Mutations in an antibody Fv designed against a Spo0A homolog

The target was the Stage 0 sporulation protein A homolog from Desulfotruncus arcticus DSM 17038.

Target sequence: MKVYLLEAEGETLDKMLLWLSENALVKVVAVFAKPDDLLKRIARENPDLVFIRLGNDEIPGLKTGGIVMALDQNIRVVFVSDERDYALNAYEIGAYGYLLCPVTKDKFDKLVRHK

Starting Fv, numbered sequentially along each chain: VH: DVQLQESGPSLVKPSQTLSLTCSVTGDTRVLYEFSWIRKFPGNRLEYMGFVTTEGEINYNPSLKSRISITRDTSKNQYYLDLNSVTTEDTATYYCANGVFGYWGQGTLVTVSA VL: DIVLTQSPATLSVTPGNSVSLSCRASQSISNSLHWYQQKSHESPRLLIKYATTLESGIPSRFSGSGSGTDFTLSINSVETEDFGMYFCQQRSNGQRTFGGGTKLEIK

Structure prediction before any mutation:
């Protein structure tokens, strides 16, 4: 499994990296600070799962998630946010999941598992 | 199981470039950020900069004009170049991954004529 | 830029007594404050991350508290292996800053 993370930082990023390190099925992890770098990497190597951290302005992150899903609808996109209010919008554009901060291992692991 | 090890010269002349290598071994799947830190003779620690496996770079503003941090991800190696050194750059240099608390043993670099 | 001020610069303690070390940030860093120990001839060792979270393998006599600008590292019943330097570090807004350190020494 290949997992990419966009704009995750701080304690949330550290927890997610720890939990990914504990999952033997995760073979590749890549962390991106900028949407353009994520999209360039996807163009040459598709991930299975992408986590996108939504900032104070949710529009750029939701847009990037939409672009990722338009490139390959098999890519699972999960948004990570401090705000509950964007979850409906995220699911309407086709998000696989939505994690409310502070993230928990149980919720994170459920989204990483492929059924 | 992760190990970081610094290597390079222990003596550098003033005005030259100090070049160090950090070699990383073990399970590196989630190790995305690598920092250079130095400790001066008075036990003061100074953050110098970091590089990520995807190429993001951050430098301490006080060093920005003379520092370069680069990487070769295929070798799991991370490089520090510090230009135009003076005796004030004498320090023990460490590479580290702060997220998982991994530190190399450090290497003492003396800048002396 | 964020400045971390540690106090006291030196703290003398008899083993078995408890101590508290202070770190103050020049502006709010939320909980992004980490504590390191460095003994003579050793690399820094991470003790506490995110102000309060004890790193795996660190004895429970170490604890951290605080948020915003004022942070404390506490050591209950100091042991002889605890003497050395203690540093706080912040990792906030793309910045990384160390405090000046507190030397913990035998009284």

All structures were predicted, and every binding outcome was computed from them rather than measured.

Variant 1. The mutation was G to L at heavy-chain position 98, in CDR-H3, where glycine had no lasting contact with the target. Grafting it onto the starting design improved the predicted grip, and this variant became the working design. Leucine made no lasting contact either, so the contacts did not explain the gain; replacing a flexible glycine may have steadied the loop.

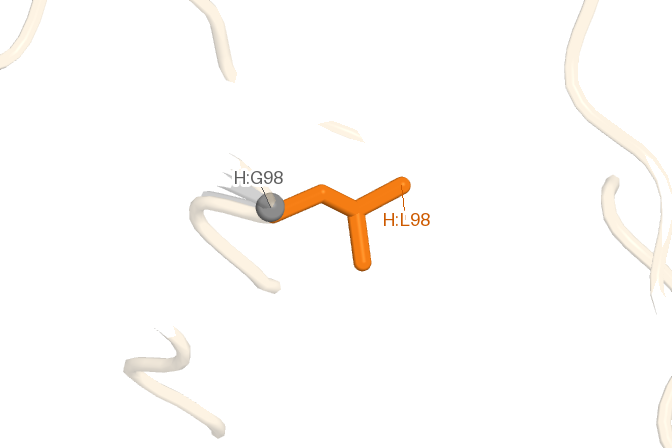
G to L at heavy-chain position 98, with the old side chain gray and the new orange; target residues, blue in close-ups, were too distant to draw. In every panel, a dashed line is a polar contact in that particular model; the text goes by what most predictions agree on, which may be fewer bonds.

Variant 2. Heavy-chain position 54, in CDR-H2, went from E to L. The glutamate had rested against target F32 and formed a salt bridge with target R41. The change badly hurt predicted binding. Leucine still met F32 but could not pair with R41, and heavy-chain R29 lost its packing against target S21. Nonpolar contact apparently could not replace the charge pair.

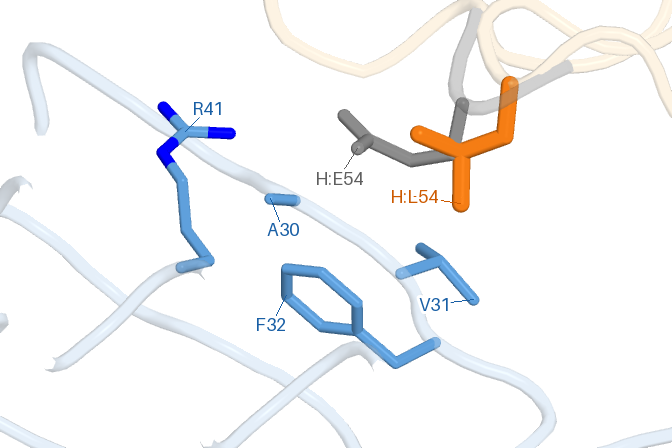
E to L at heavy-chain position 54, with target F32 and R41.

Variant 3. R to E at heavy-chain position 29, in CDR-H1, replaced an arginine that hydrogen-bonded to the backbone of target S21, N23 and V26 and lay against S21 and K27. With glutamate installed, the Fv was predicted to be a far inferior binder. It could not be placed reliably on the target. Arginine probably donated hydrogen bonds to backbone carbonyls, which a carboxylate cannot do.

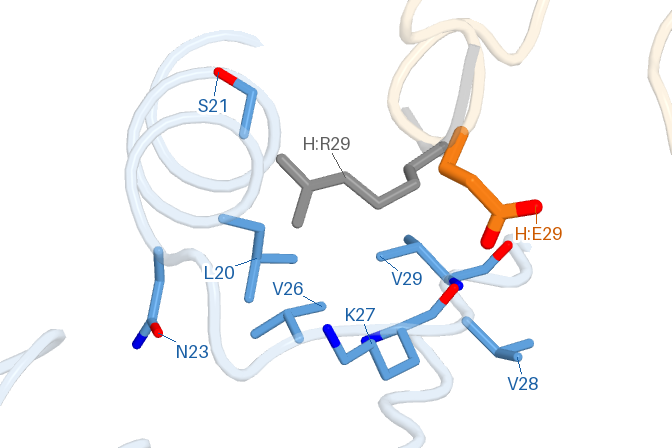
R to E at heavy-chain position 29, overlaid on the earlier pose, with target S21, N23, V26 and K27.

Variant 4. Light-chain position 50, in CDR-L2, was changed from Y to H. Tyrosine had packed against target G10, E11 and D14, hydrogen-bonding to D14 and the backbone of G10 and E11. Carrying histidine, the Fv formed a much weaker modelled interaction than the working design. No dependable binding geometry emerged. The smaller ring may have lacked the reach to make the same bonds.

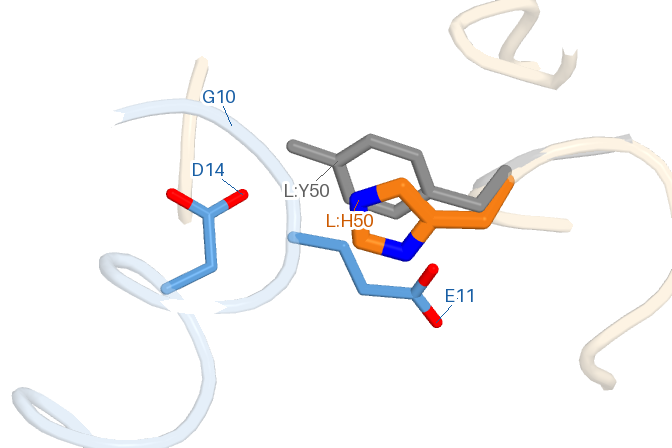
Y to H at light-chain position 50, overlaid on the earlier pose, with target G10, E11 and D14.

Variant 5. E to R at heavy-chain position 56 reversed the charge of a CDR-H2 residue that only grazed target A33. Adding this mutation tightened the predicted grip, and it joined heavy-chain L98 in the working design. Arginine likewise only brushed A33. Longer-range electrostatics may have contributed, but the contacts offered no explanation.

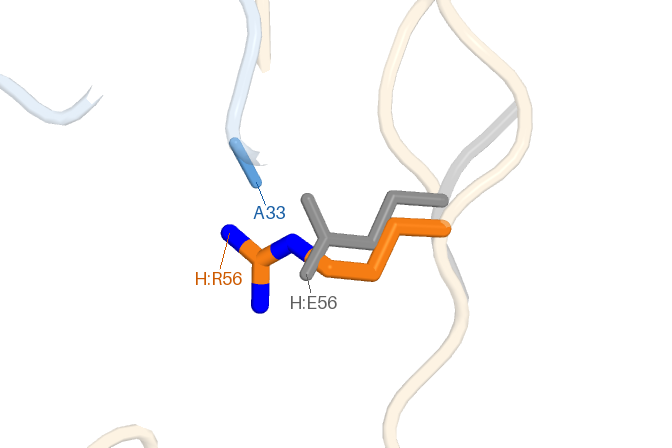
E to R at heavy-chain position 56, with target A33.

Variant 6. Y to K at heavy-chain position 32, in CDR-H1, replaced a ring that lay against target L13, L17 and V31. The change hurt predicted binding. Lysine instead touched target V29 and hydrogen-bonded to its backbone, while heavy-chain E54 lost contact with target F32 and R41. A positive charge probably suited this nonpolar patch poorly and disturbed the salt bridge.

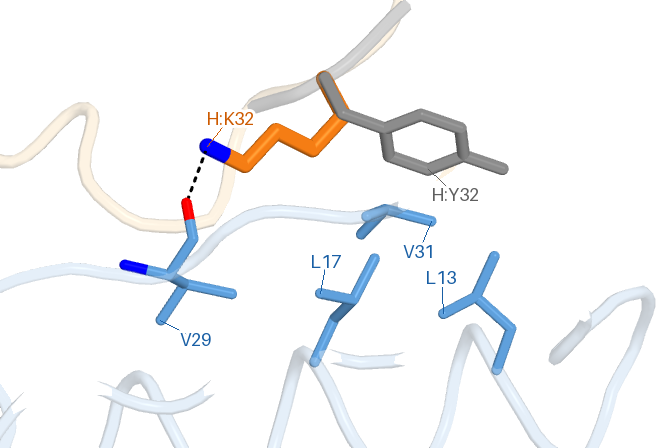
Y to K at heavy-chain position 32, with target L13, L17, V29 and V31.

Variant 7. Light-chain position 50 went from Y to N. In the working design, tyrosine lay against target E11 and D14, hydrogen-bonding to D14 and the E11 backbone. With asparagine in place, the Fv was expected to be a much poorer binder. Asparagine still touched E11 and bonded to D14, but the backbone bond and D14 packing disappeared, and the Fv shifted on the target. The short amide apparently supplied only part of what tyrosine had provided.

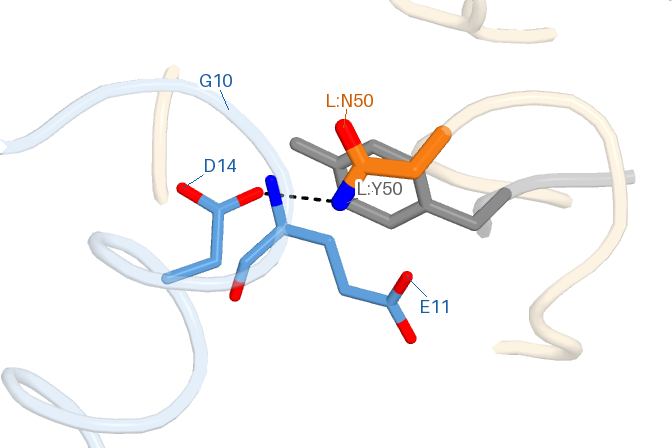
Y to N at light-chain position 50, with target G10, E11 and D14.

Variant 8. E to G at heavy-chain position 54 removed the side chain that met target F32 and paired with R41. The resulting Fv had a weaker computed interaction than the working design. Glycine held no persistent contact, yet cost less than leucine had. This suggested that losing the salt bridge was one penalty and placing a bulky nonpolar group there was another.

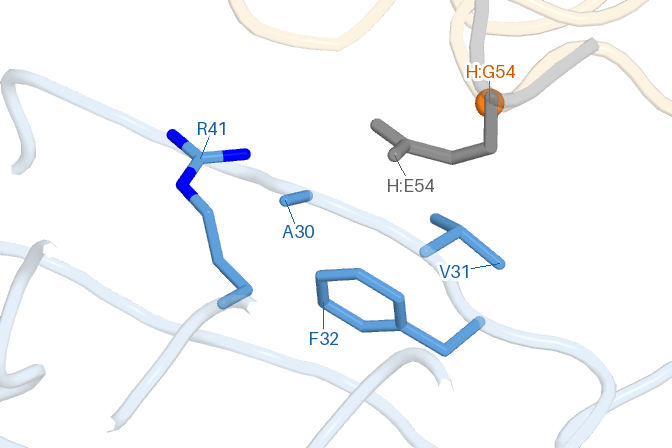
E to G at heavy-chain position 54, with target F32 and R41.

Variant 9. I to V at light-chain position 29 shortened a CDR-L1 residue that had no regular contact with the target. The mutation left the predicted grip about the same and was not carried forward. Valine did not engage the target either, so this conservative exchange probably had little effect on the interface.

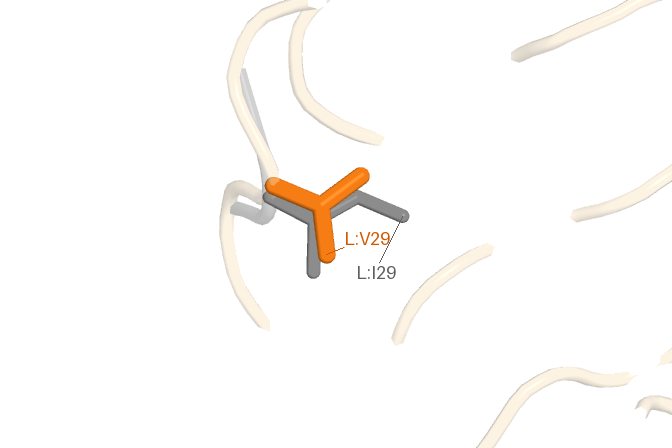
I to V at light-chain position 29, with no target residue near enough to draw.

Variant 10. Heavy-chain position 32 was changed from Y to R, replacing the ring that contacted target L13, L17 and V31. The change was unfavorable for predicted binding. Arginine retained only V31; heavy-chain V30 lost target L20, and heavy-chain E54 again lost target F32 and R41. As with lysine, a long cationic side chain seemed to unsettle other parts of the interface.

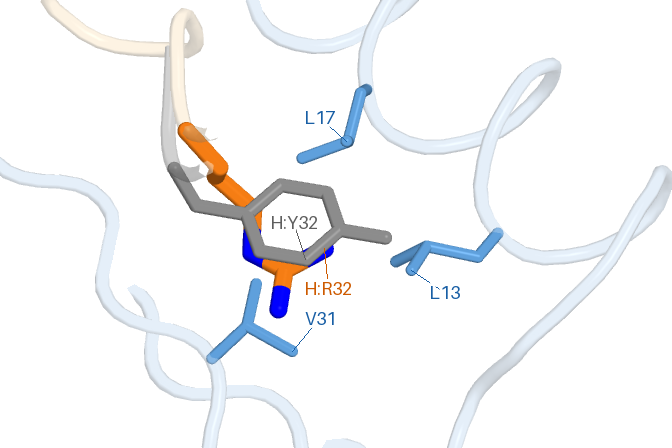
Y to R at heavy-chain position 32, with target L13, L17 and V31.

Variant 11. F to Y at heavy-chain position 100 added a hydroxyl to the CDR-H3 ring that rested on target helix residues L17 and L18. With tyrosine installed, the Fv was a far inferior binder in the prediction. The new residue only skimmed target D14, L17 and L18, and heavy-chain V30 lost target L20. The hydroxyl's bulk and polarity probably kept the ring from settling against the leucines.

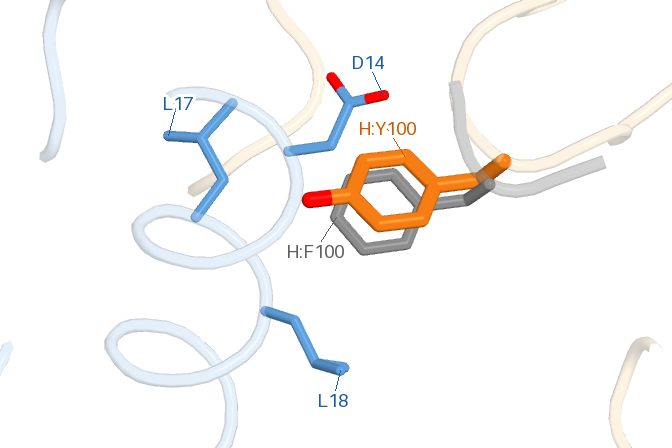
F to Y at heavy-chain position 100, with target D14, L17 and L18.

Variant 12. Y to R at light-chain position 50 replaced the residue that packed against and hydrogen-bonded to target E11 and D14. Carrying arginine, the Fv was predicted to interact far more weakly than the working design. Its placement on the target was uncertain. Although both target residues were acidic, the site appeared to depend on tyrosine's shape and hydroxyl more than on an opposite charge.

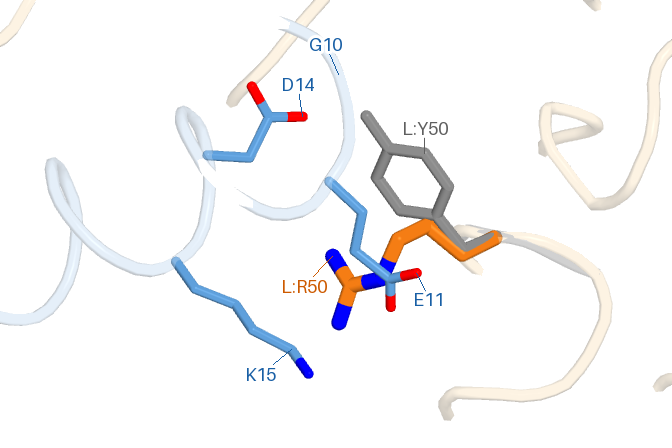
Y to R at light-chain position 50, overlaid on the earlier pose, with target G10, E11, D14 and K15.

Variant 13. Heavy-chain position 30, in CDR-H1, went from V to L. Valine had sat among L17, L20 and S21 of a target helix and V29 of a target strand. Grafting leucine onto the working design greatly loosened its predicted grip. The model gave no trustworthy arrangement of the complex. The space between helix and strand may have been too tight for the longer, differently branched side chain.

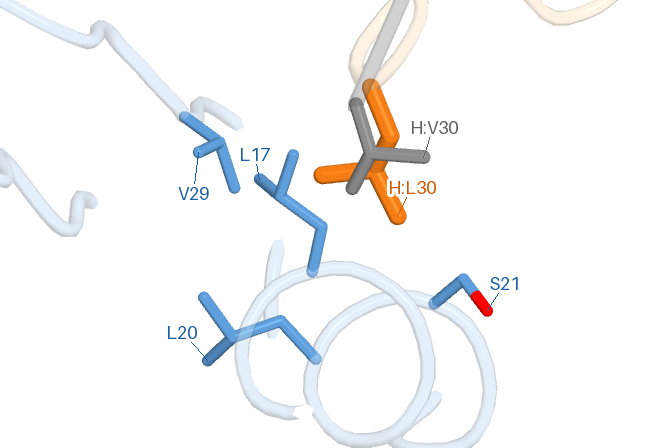
V to L at heavy-chain position 30, overlaid on the earlier pose, with target L17, L20, S21 and V29.

Variant 14. E to I at heavy-chain position 54 exchanged the partner of target F32 and R41 for a beta-branched residue. The change sharply reduced predicted binding. Like leucine, isoleucine kept the F32 packing without the salt bridge and fared worse than glycine, supporting the inference that nonpolar bulk near R41 carried its own cost.

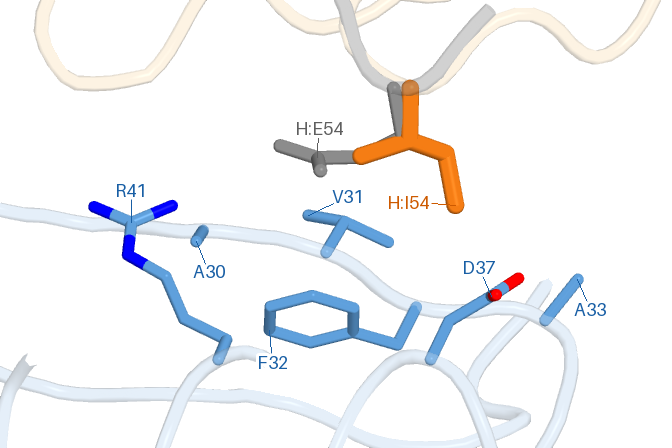
E to I at heavy-chain position 54, with target F32, D37 and R41.

Variant 15. Y to V at heavy-chain position 32 put a small aliphatic residue where the ring had met target L13, L17 and V31. With valine installed, the Fv was predicted to be a superior binder, and the mutation entered the working design. Valine touched only V31, so added contacts could not explain the gain. A compact, uncharged group may have let its neighbors settle better; unlike lysine and arginine, it preserved the heavy-chain E54 salt bridge.

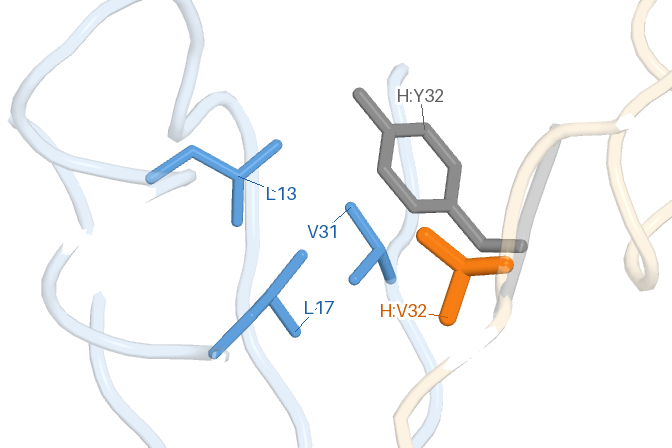
Y to V at heavy-chain position 32, with target L13, L17 and V31.

Variant 16. Heavy-chain position 29 was changed from R to Y. Arginine had bonded to the backbone of target S21, N23 and V26 and leaned on S21 and K27. Carrying tyrosine, the Fv formed a far weaker computed interaction than the working design. Its binding orientation was unresolved. A rigid ring with a hydroxyl probably could not reproduce arginine's spread of hydrogen-bond donors.

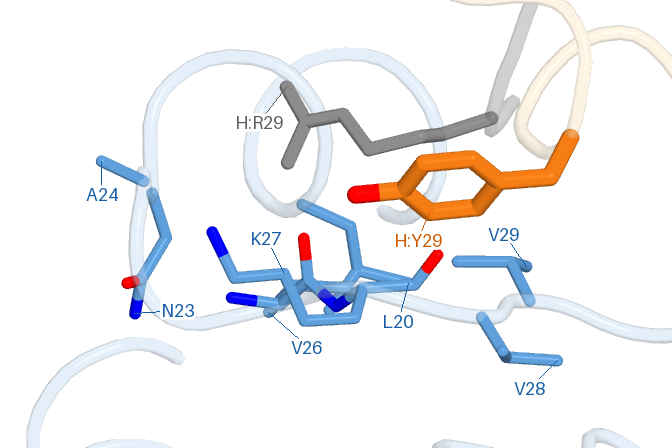
R to Y at heavy-chain position 29, overlaid on the earlier pose, with target N23, V26 and K27.

Variant 17. F to S at heavy-chain position 100 replaced the ring lying on target L17 and L18 with a small polar group. The change hurt predicted binding, though less than tyrosine had. Serine made no sustained contact. Leaving the leucines uncovered apparently cost less than presenting them with an ill-fitting ring.

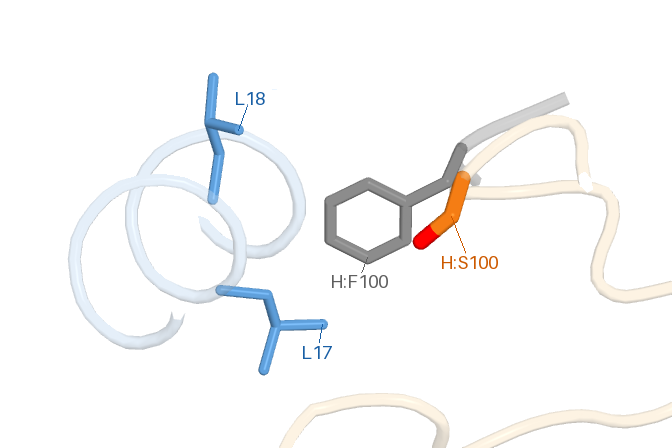
F to S at heavy-chain position 100, with target L17 and L18.

The best design was variant 15, which combined the heavy-chain mutations G to L at position 98, E to R at position 56 and Y to V at position 32. It was predicted to bind far better than the starting Fv, and its interface was modelled with confidence.

Final Fv: VH: DVQLQESGPSLVKPSQTLSLTCSVTGDTRVLVEFSWIRKFPGNRLEYMGFVTTEGRINYNPSLKSRISITRDTSKNQYYLDLNSVTTEDTATYYCANLVFGYWGQGTLVTVSA VL: DIVLTQSPATLSVTPGNSVSLSCRASQSISNSLHWYQQKSHESPRLLIKYATTLESGIPSRFSGSGSGTDFTLSINSVETEDFGMYFCQQRSNGQRTFGGGTKLEIK

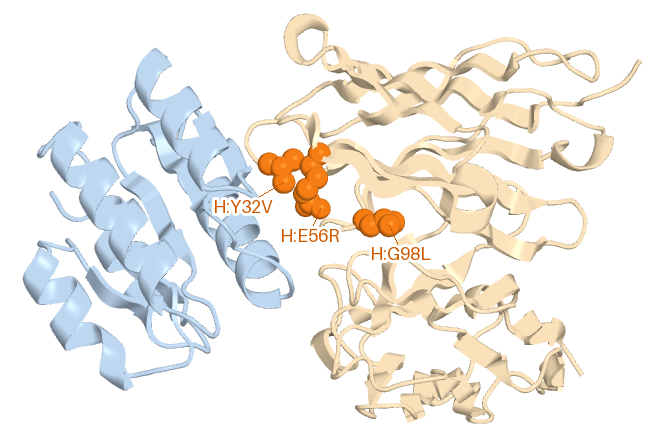
The whole final complex, with the target pale blue, the Fv pale orange and the mutated side chains as orange spheres.

Against this target, the predictions favored keeping specific polar anchors: heavy-chain R29 for the target backbone at S21, N23 and V26, heavy-chain E54 for target R41, and light-chain Y50 for target E11 and D14. Light-chain N31 also met E11, and light-chain R91 and heavy-chain V99 met D14, but these positions were never varied.

On the target's nonpolar surface, the predictions favored closely fitted heavy-chain residues: valine at 30 between helix and strand, a small hydrophobe at 32 against target V31, and phenylalanine at 100 against target L17 and L18. Heavy-chain L98 and R56 were favored despite little or no direct contact. The predictions disfavored every tested replacement of the polar anchors and, in the heavy chain, added length at 30, positive charge at 32, nonpolar bulk at 54 and a hydroxyl-bearing residue at 100.